The target was a TusA family sulfurtransferase from Endobacter medicaginis, or possibly one domain of it, and the binder was an antibody Fv. The site spanned the target's N-terminal segment and the neighbouring strands and loops.

Target sequence: MQRMDPLLDLTAERCPMTFVRVRLALDSLPAPATLHVRLRDPQAVGNVTRSATALGCTVSAAAPRDDGDAVLTIRKPISSRQTG

Starting design: VH: DVQLQESGPSLVKPSQTLSLTCSVTGDSVTRDLWSWIRKFPGNRLEYMGYVNYSGDPLYNPSLKSRISITRDTSKNQYYLDLNSVTTEDTATYYCANLYFEYWGQGTLVTVSA VL: DIVLTQSPATLSVTPGNSVSLSCRASQSVHTFLHWYQQKSHESPRLLIKYASTRVSGIPSRFSGSGSGTDFTLSINSVETEDFGMYFCQQIFKSPYTFGGGTKLEIK

Co-folded model of the target and the binder:
Amino acid sequence: MQRMDPLLDLTAERCPMTFVRVRLALDSLPAPATLHVRLRDPQAVGNVTRSATALGCTVSAAAPRDDGDAVLTIRKPISSRQTG
Amino acid sequence: DVQLQESGPSLVKPSQTLSLTCSVTGDSVTRDLWSWIRKFPGNRLEYMGYVNYSGDPLYNPSLKSRISITRDTSKNQYYLDLNSVTTEDTATYYCANLYFEYWGQGTLVTVSA
Amino acid sequence: DIVLTQSPATLSVTPGNSVSLSCRASQSVHTFLHWYQQKSHESPRLLIKYASTRVSGIPSRFSGSGSGTDFTLSINSVETEDFGMYFCQQIFKSPYTFGGGTKLEIK
Repeated sequence: MQRMDPLLDLTAERCPMTFVRVRLALDSLPAPATLHVRLRDPQAVGNVTRSATALGCTVSAAAPRDDGDAVLTIRKPISSRQTG
Repeated sequence: DVQLQESGPSLVKPSQTLSLTCSVTGDSVTRDLWSWIRKFPGNRLEYMGYVNYSGDPLYNPSLKSRISITRDTSKNQYYLDLNSVTTEDTATYYCANLYFEYWGQGTLVTVSA
Repeated sequence: DIVLTQSPATLSVTPGNSVSLSCRASQSVHTFLHWYQQKSHESPRLLIKYASTRVSGIPSRFSGSGSGTDFTLSINSVETEDFGMYFCQQIFKSPYTFGGGTKLEIK
């Protein structure tokens, strides 16, 4: 089974648009899926992490570079139940 | 400035393991995800896989269990091992980061008896 | 795997003329598509990211368009340094596959 895992670059975005773009991407992906996101805004790293976790995803992060960029890996889990 | 450089043998015999090193300068291997890509004779490019900041890989299924991508954070390097090579594995091998912004110069590996 | 089909395989052009290179995906990749130039003995050079965003330092004669399955790289007024190979790549679903390439050569 092939899994969607797009590479999303949001380094030109700031909060709250970073969260909006991540949420739209996650909603468009099937479950399970992986979304890689690159962020520059330090506030966005925290906000995206909290928001994705609240949606039931797991988030892993690489350490940021000196210029503040971060790469987040967001995993949308296998859905065990669907609401109708 | 991030720079990547591939190193390893230029000639490997069939059935052996092809082993390459990517040396990263200007960034830590723990700060990004790191890929291997190869270009066959005839200009076909193939994405081989990556290793993430925790050392976990993702591989192209076409390479099945033949491929291993690993890293050594103390040397700031990551590696490609490709087992049981044949002449069809002759290619120029590139290292690159996950978002394909930084590429090594490439190293030609010939698989020949 | 998502297959990217580039056409034509070879494109002969006189410098100063404009060209368009095609990339067609076997399924929608939305705008998750990159374009590269590769000259002999060099690594690929990223030209256009996300279908239409020119990378900093790339000349304005390069532009990209398209979404979904059909994508175009345009080069207005081709210059002699533009000859070489051009590849598209999808970054929507791993493995992040490449097209077969278009060779741009002098007519």

The site included target Q2 to D9, H36 to R40, S60 to R65, and V71. Binder residues are marked heavy or light, and all others belong to the target. Numbering is sequential along each chain, not by an antibody scheme. Every structure and binding effect described here was predicted by computation, not measured. Each variant was compared with the baseline, the best design up to that point.

## Variant 1

For heavy Y50→G + light Y50→S, predicted binding was sharply down. The heavy CDR-H2 tyrosine had lain against H36 and hydrogen-bonded to it, while the light CDR-L2 tyrosine had covered L7 and D9 and bonded to their backbone. Such small replacements probably could not reach those partners, and no reliable complex emerged.

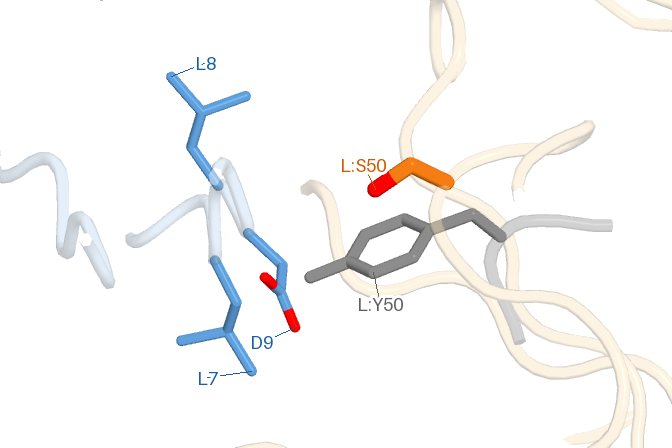
Light Y50→S beside target L7, L8 and D9, with the old side chain gray, the new one orange and the target blue. Only one of the repeated predictions is pictured each time, with dashes for its possible hydrogen bonds; the text follows the consensus of the predictions, so the two can differ.

## Variant 2

With heavy N52→Y + heavy Y53→L + heavy Y99→I + light Y96→T in place, modelled binding was much weaker. Heavy N52 had only grazed R75, but the tyrosines had hydrogen-bonded to target backbone: heavy Y53 at S60 and A61, heavy Y99 at L8, H36 and R38, and light Y96 at D5. The new pose was uncertain, and no single mutation could be blamed.

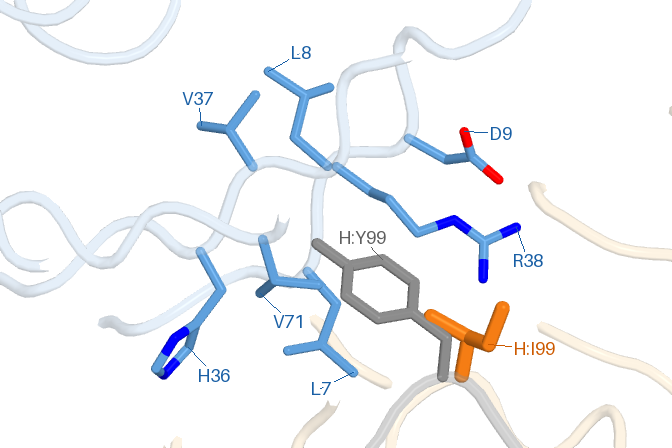
Heavy Y99→I overlaid on the baseline pose, near target L7 to D9 and H36 to R38.

## Variant 3

The interaction between the target and the heavy D32→S + light F32→S + light I91→T + light Y96→F variant was predicted to suffer badly. Heavy D32 lost the charge that had paired with R65, and light Y96 its hydroxyl. Light F32 and light I91, both against L7, became small and polar, plausibly a poor match for leucine. The binding geometry was unresolved.

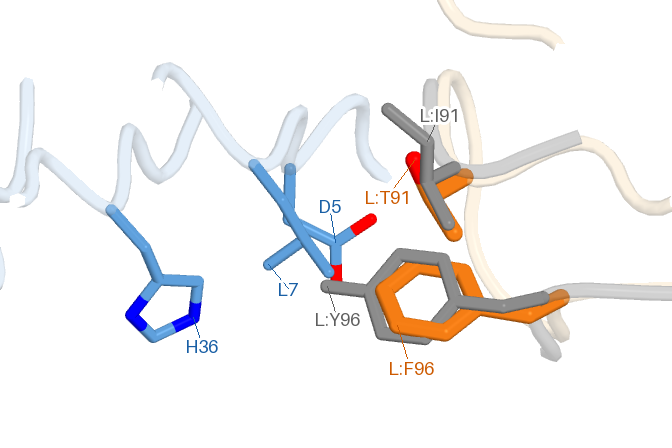
Light Y96→F + light I91→T overlaid on the baseline pose, near target D5, L7 and H36.

## Variant 4

If heavy T30→F + heavy F100→R + light Y50→E + light Y96→F were made, binding was expected to be far poorer. Heavy T30 had merely brushed A62 and A63. The mutations put a charge where heavy F100 had met L7, and an acid where light Y50 had met acidic D9. Either could have been costly, though no dependable pose confirmed it.

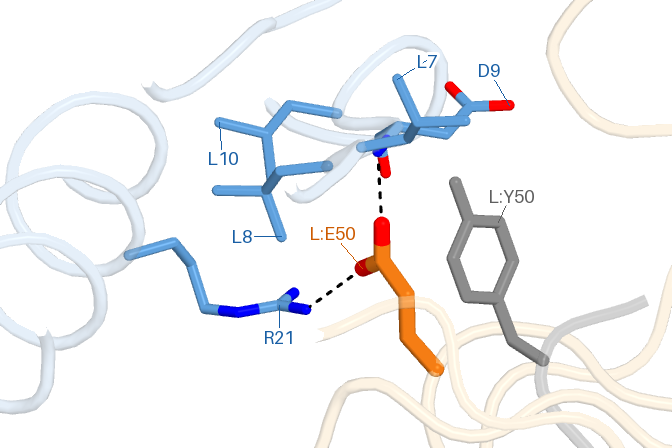
Light Y50→E with target L7 to L10 and R21.

## Variant 5

The prediction for heavy Y99→G + light F92→Q was a steep fall in binding. Heavy Y99, in CDR-H3, had bridged L7, L8 and D9 to R38 and V71, and light F92, in CDR-L3, had rested on M4 and P6. The complex could not be placed reliably, perhaps because both nonpolar surfaces were gone.

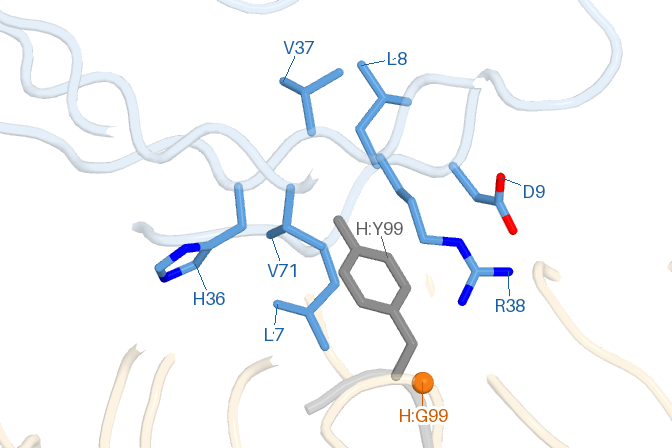
Heavy Y99→G overlaid on the baseline pose, near target L7 to D9, R38 and V71.

## Variant 6

With heavy Y53→G + light I91→F, computed binding was far weaker, and the pose was doubtful. Glycine removed the ring lying along S60 to A62. Light I91 had touched L7 and shared a backbone hydrogen bond with it, so phenylalanine may have crowded a close approach.

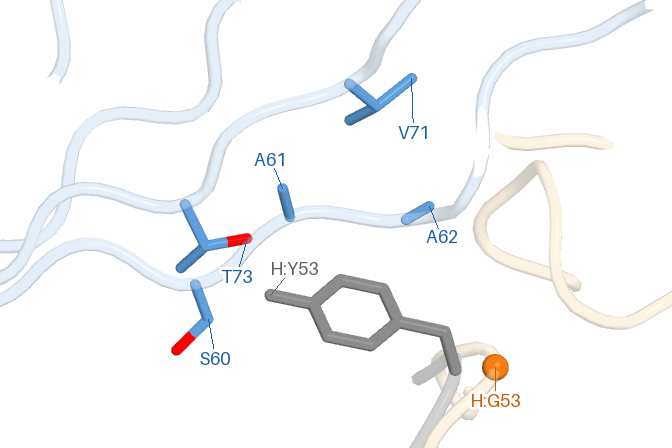
Heavy Y53→G overlaid on the baseline pose, near target S60 to A62.

## Variant 7

The target's interaction with the light I91→V variant was predicted to benefit. Valine, one carbon smaller but still branched and nonpolar, kept both the contact with L7 and the backbone hydrogen bond. It may have fitted more easily, although the unchanged contacts did not explain the gain. This variant became the baseline.

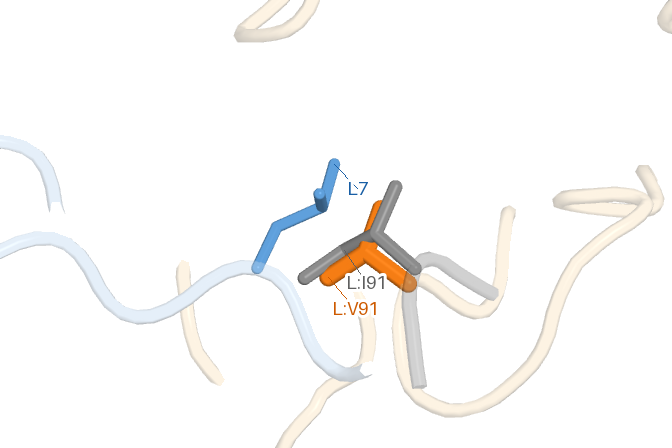
Light I91→V beside target L7.

## Variant 8

With heavy Y99→L + light F32→Y + light K93→R + light Y96→F made, binding was likely to be much poorer. Light K93 had touched M4, and light F32 had covered P6 to L8. Those substitutions were conservative, whereas heavy Y99 lost its ring and light Y96 its means of bonding to the D5 backbone. Without a trustworthy pose, these remained only suspects.

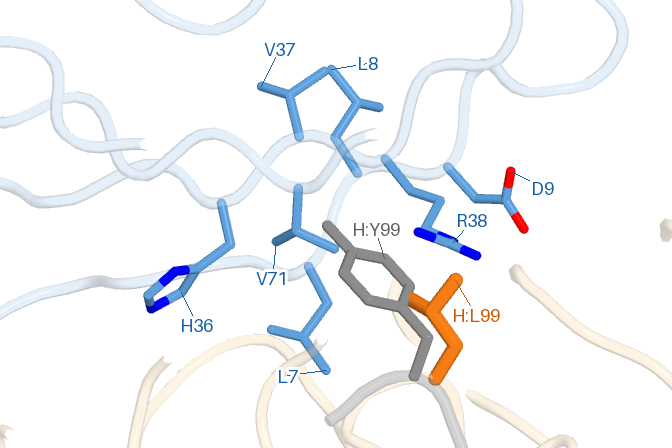
Heavy Y99→L overlaid on the baseline pose, near target L7 to D9 and H36 to R38.

## Variant 9

For heavy L33→K + heavy F100→W, the computed call was a large drop in binding. Lysine brought a charge to the CDR-H1 contact with nonpolar V71, and tryptophan added bulk where heavy F100 had just reached L7. Either might have disturbed the fit, which could no longer be modelled with confidence.

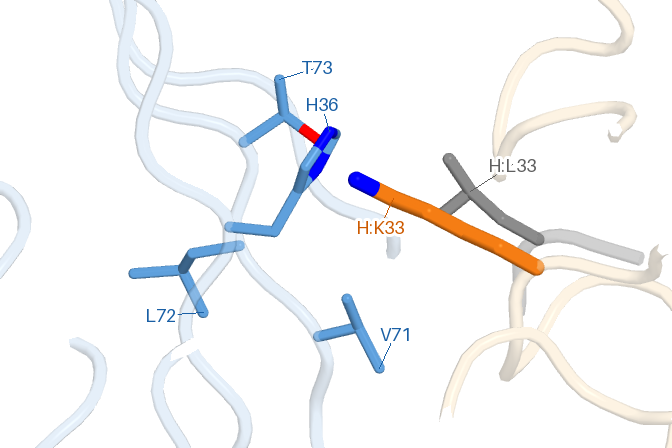
Heavy L33→K overlaid on the baseline pose, near target H36 and V71 to T73.

## Variant 10

With light F92→I + light S94→H in place, predicted binding was stronger. Isoleucine gave up L29 but kept M4, P6 and the backbone bond to D5. Histidine rested against D5, losing serine's hydrogen bonds to Q2 and D5. Elsewhere, light Y96 gained a hydrogen bond to D5 and heavy F100 settled onto L7. The credit could not be divided, and both mutations entered the baseline.

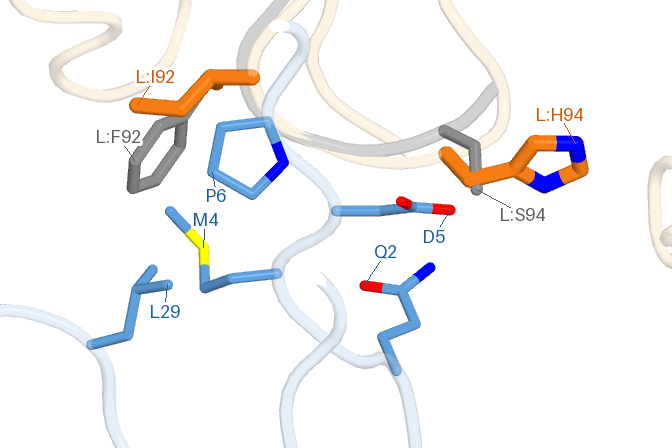
Light F92→I + light S94→H with target Q2, M4, D5, P6 and L29.

## Variant 11

The interaction of the light F32→L variant with the target suffered heavily in the prediction. This CDR-L1 ring had spanned P6, L7 and L8, and with leucine no credible pose was found. Since leucine is also hydrophobic, the position probably needed a broad, flat face.

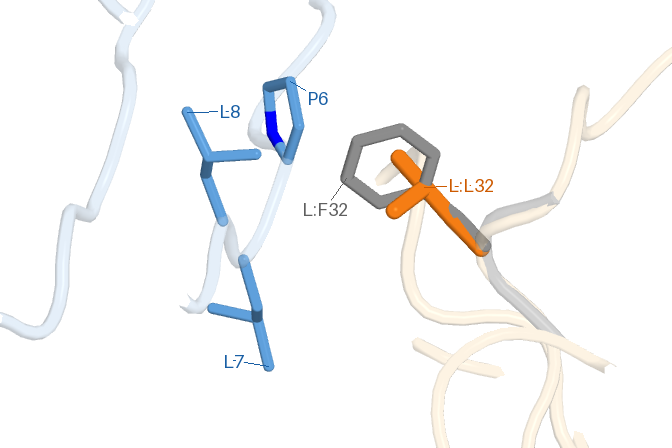
Light F32→L overlaid on the baseline pose, near target P6, L7 and L8.

## Variant 12

If light F32→Y was made instead, binding was expected to be comparable. Tyrosine covered the same P6 to L8 stretch, supporting the inference that the ring mattered. Farther away, heavy D27 traded its R65 salt bridge for contact with D66. The baseline kept phenylalanine.

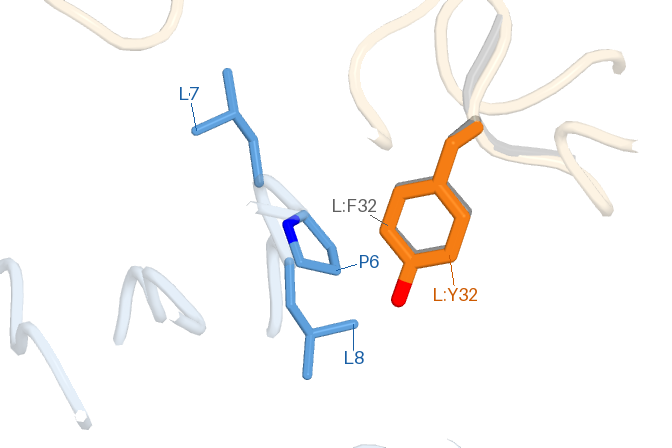
Light F32→Y with target P6, L7 and L8.

## Variant 13

For heavy Y99→F + light I92→V, predicted binding was flat. Phenylalanine lost tyrosine's hydrogen bonds to the target backbone and its V71 contact, but lay against L7 to D9 and H36 to R38. Valine kept M4 and the D5 backbone bond while losing P6. The heavy Y99 hydroxyl thus seemed dispensable, though neither mutation was carried forward.

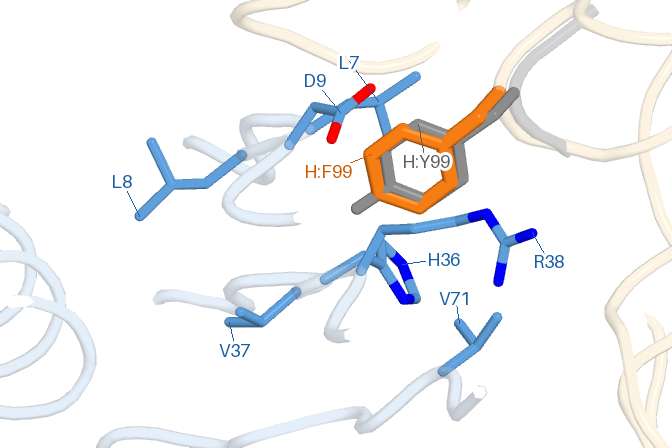
Heavy Y99→F with target L7 to D9, H36 to R38 and V71.

## Variant 14

With heavy Y99→D alone, modelled binding was much weaker. Aspartate formed a salt bridge with R38, but sat near the like charge of D9 and lost L7, L8, V71 and the backbone hydrogen bonds. A salt bridge apparently could not replace a ring filling this space.

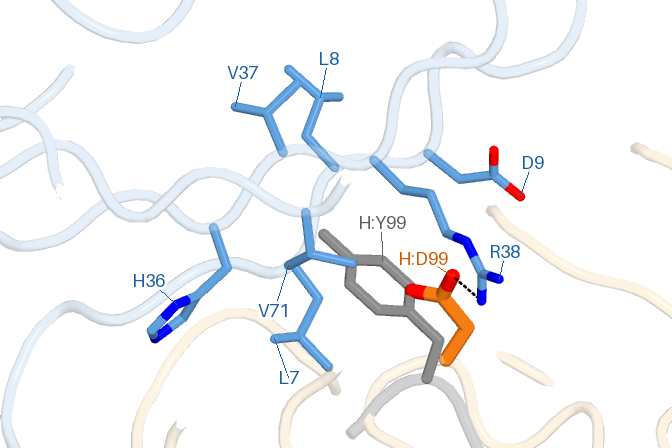
Heavy Y99→D with target L7 to D9, H36 to R38 and V71.

## Variant 15

The interaction with the heavy Y53→I + heavy Y99→F + light K93→R + light H94→S variant was predicted to benefit. Heavy I53 touched only A61, giving up tyrosine's backbone bonds, and heavy F99 sat as in variant 13. Light R93 added a hydrogen bond to Q2 and contact with R3, while the restored light S94 bonded to D5 again. This firmer hold on the N-terminus may have helped, but no mutation was isolated. The whole set joined the baseline.

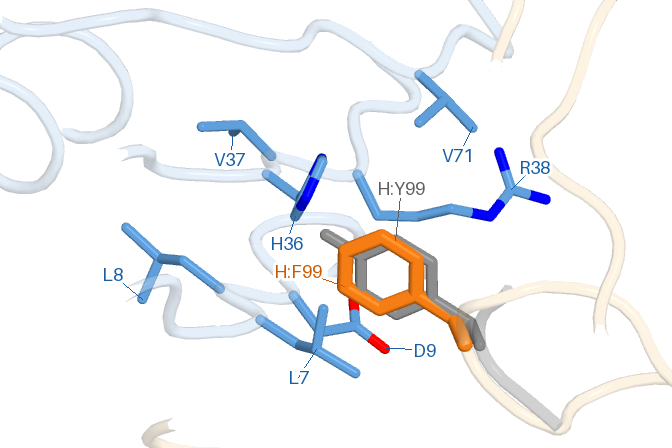
Heavy Y99→F among target L7 to D9, H36 to R38 and V71.

## Variant 16

If heavy I53→Y + heavy L98→I + heavy F99→G + light I92→N were made, binding was likely to be far poorer. Heavy Y53 had been tolerated earlier. The other changes reshaped heavy L98 against L7 and H36, removed the central ring, and put a polar group by M4. No convincing pose remained.

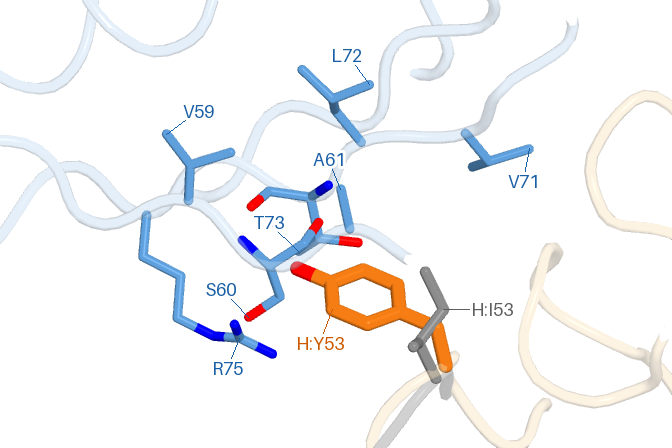
Heavy I53→Y overlaid on the baseline pose, near target V59 to A61, T73 and R75.

## Variant 17

The forecast for light V91→Q + light Y96→F was a large loss of binding, with the pose unsettled. Glutamine put a longer, polar side chain against L7, and phenylalanine could not hydrogen-bond to the D5 backbone. Every variant carrying light Y96→F fared badly, but it was never tested alone.

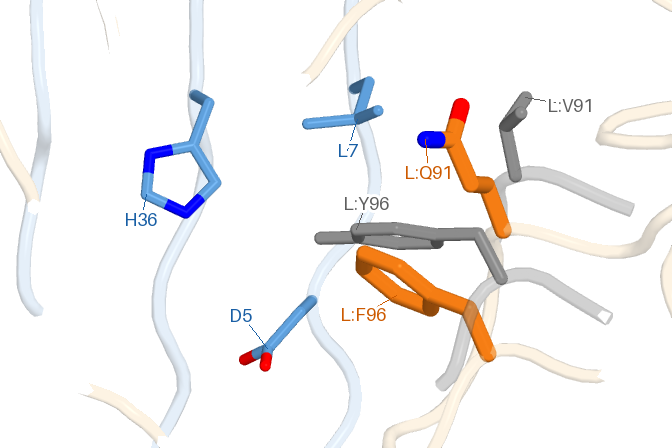
Light V91→Q + light Y96→F with target D5, L7 and H36.

## Variant 18

With heavy F99→G + light I92→N in place, computed binding was far weaker, again without a dependable pose. These mutations were therefore damaging even without the others in variant 16. Glycine presumably left a cavity between the L7 and H36 strands, and asparagine offered M4 little nonpolar surface.

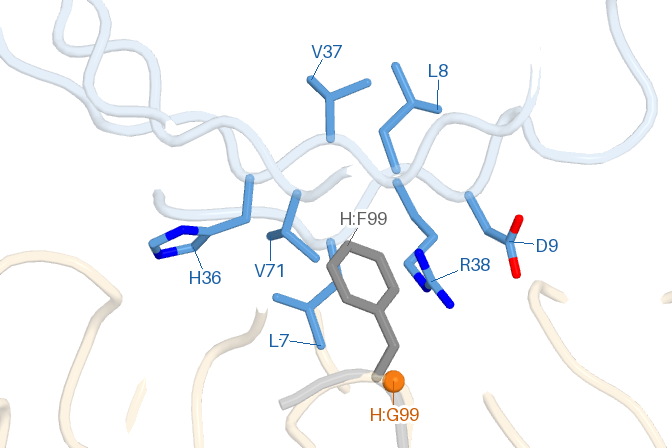
Heavy F99→G overlaid on the baseline pose, near target L7 to D9 and H36 to R38.

## What the target wanted

The best design was variant 15, which differed from the start by heavy Y53→I + heavy Y99→F + light I91→V + light F92→I + light K93→R. Its predicted binding was far better than the start's, and its interface was modelled with confidence.

Final design: VH: DVQLQESGPSLVKPSQTLSLTCSVTGDSVTRDLWSWIRKFPGNRLEYMGYVNISGDPLYNPSLKSRISITRDTSKNQYYLDLNSVTTEDTATYYCANLFFEYWGQGTLVTVSA VL: DIVLTQSPATLSVTPGNSVSLSCRASQSVHTFLHWYQQKSHESPRLLIKYASTRVSGIPSRFSGSGSGTDFTLSINSVETEDFGMYFCQQVIRSPYTFGGGTKLEIK

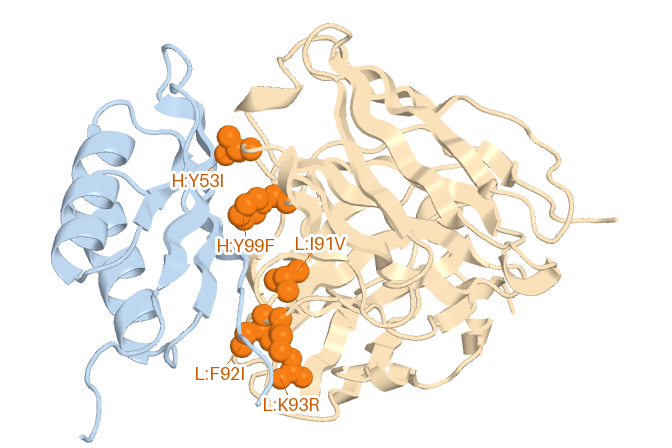
The final complex, with the target pale blue, the binder pale orange and side chains that differ from the start as orange spheres.

The predictions most clearly favored aromatic rings at heavy position 99, between target L7 to D9 and H36 to R38, and at light position 32, over P6 and L7. Phenylalanine or tyrosine served at both. They also favored small, branched valine at light 91 against L7, and accepted isoleucine at light 92 against M4. The best design held the N-terminus through light R93, light S94 and light Y96. It retained both Y50 residues, nonpolar heavy L33, L98 and F100, and salt bridges from heavy D27 to R65, heavy E101 to R38 and light K49 to D9, though none of these was tested singly.

The clearest things to avoid were aspartate at heavy 99 and leucine at light 32. On weaker evidence from combined mutations, the predictions also disfavored other non-aromatic residues at heavy 99, polar or charged side chains against L7, M4 or V71, and loss of the light Y96 hydroxyl.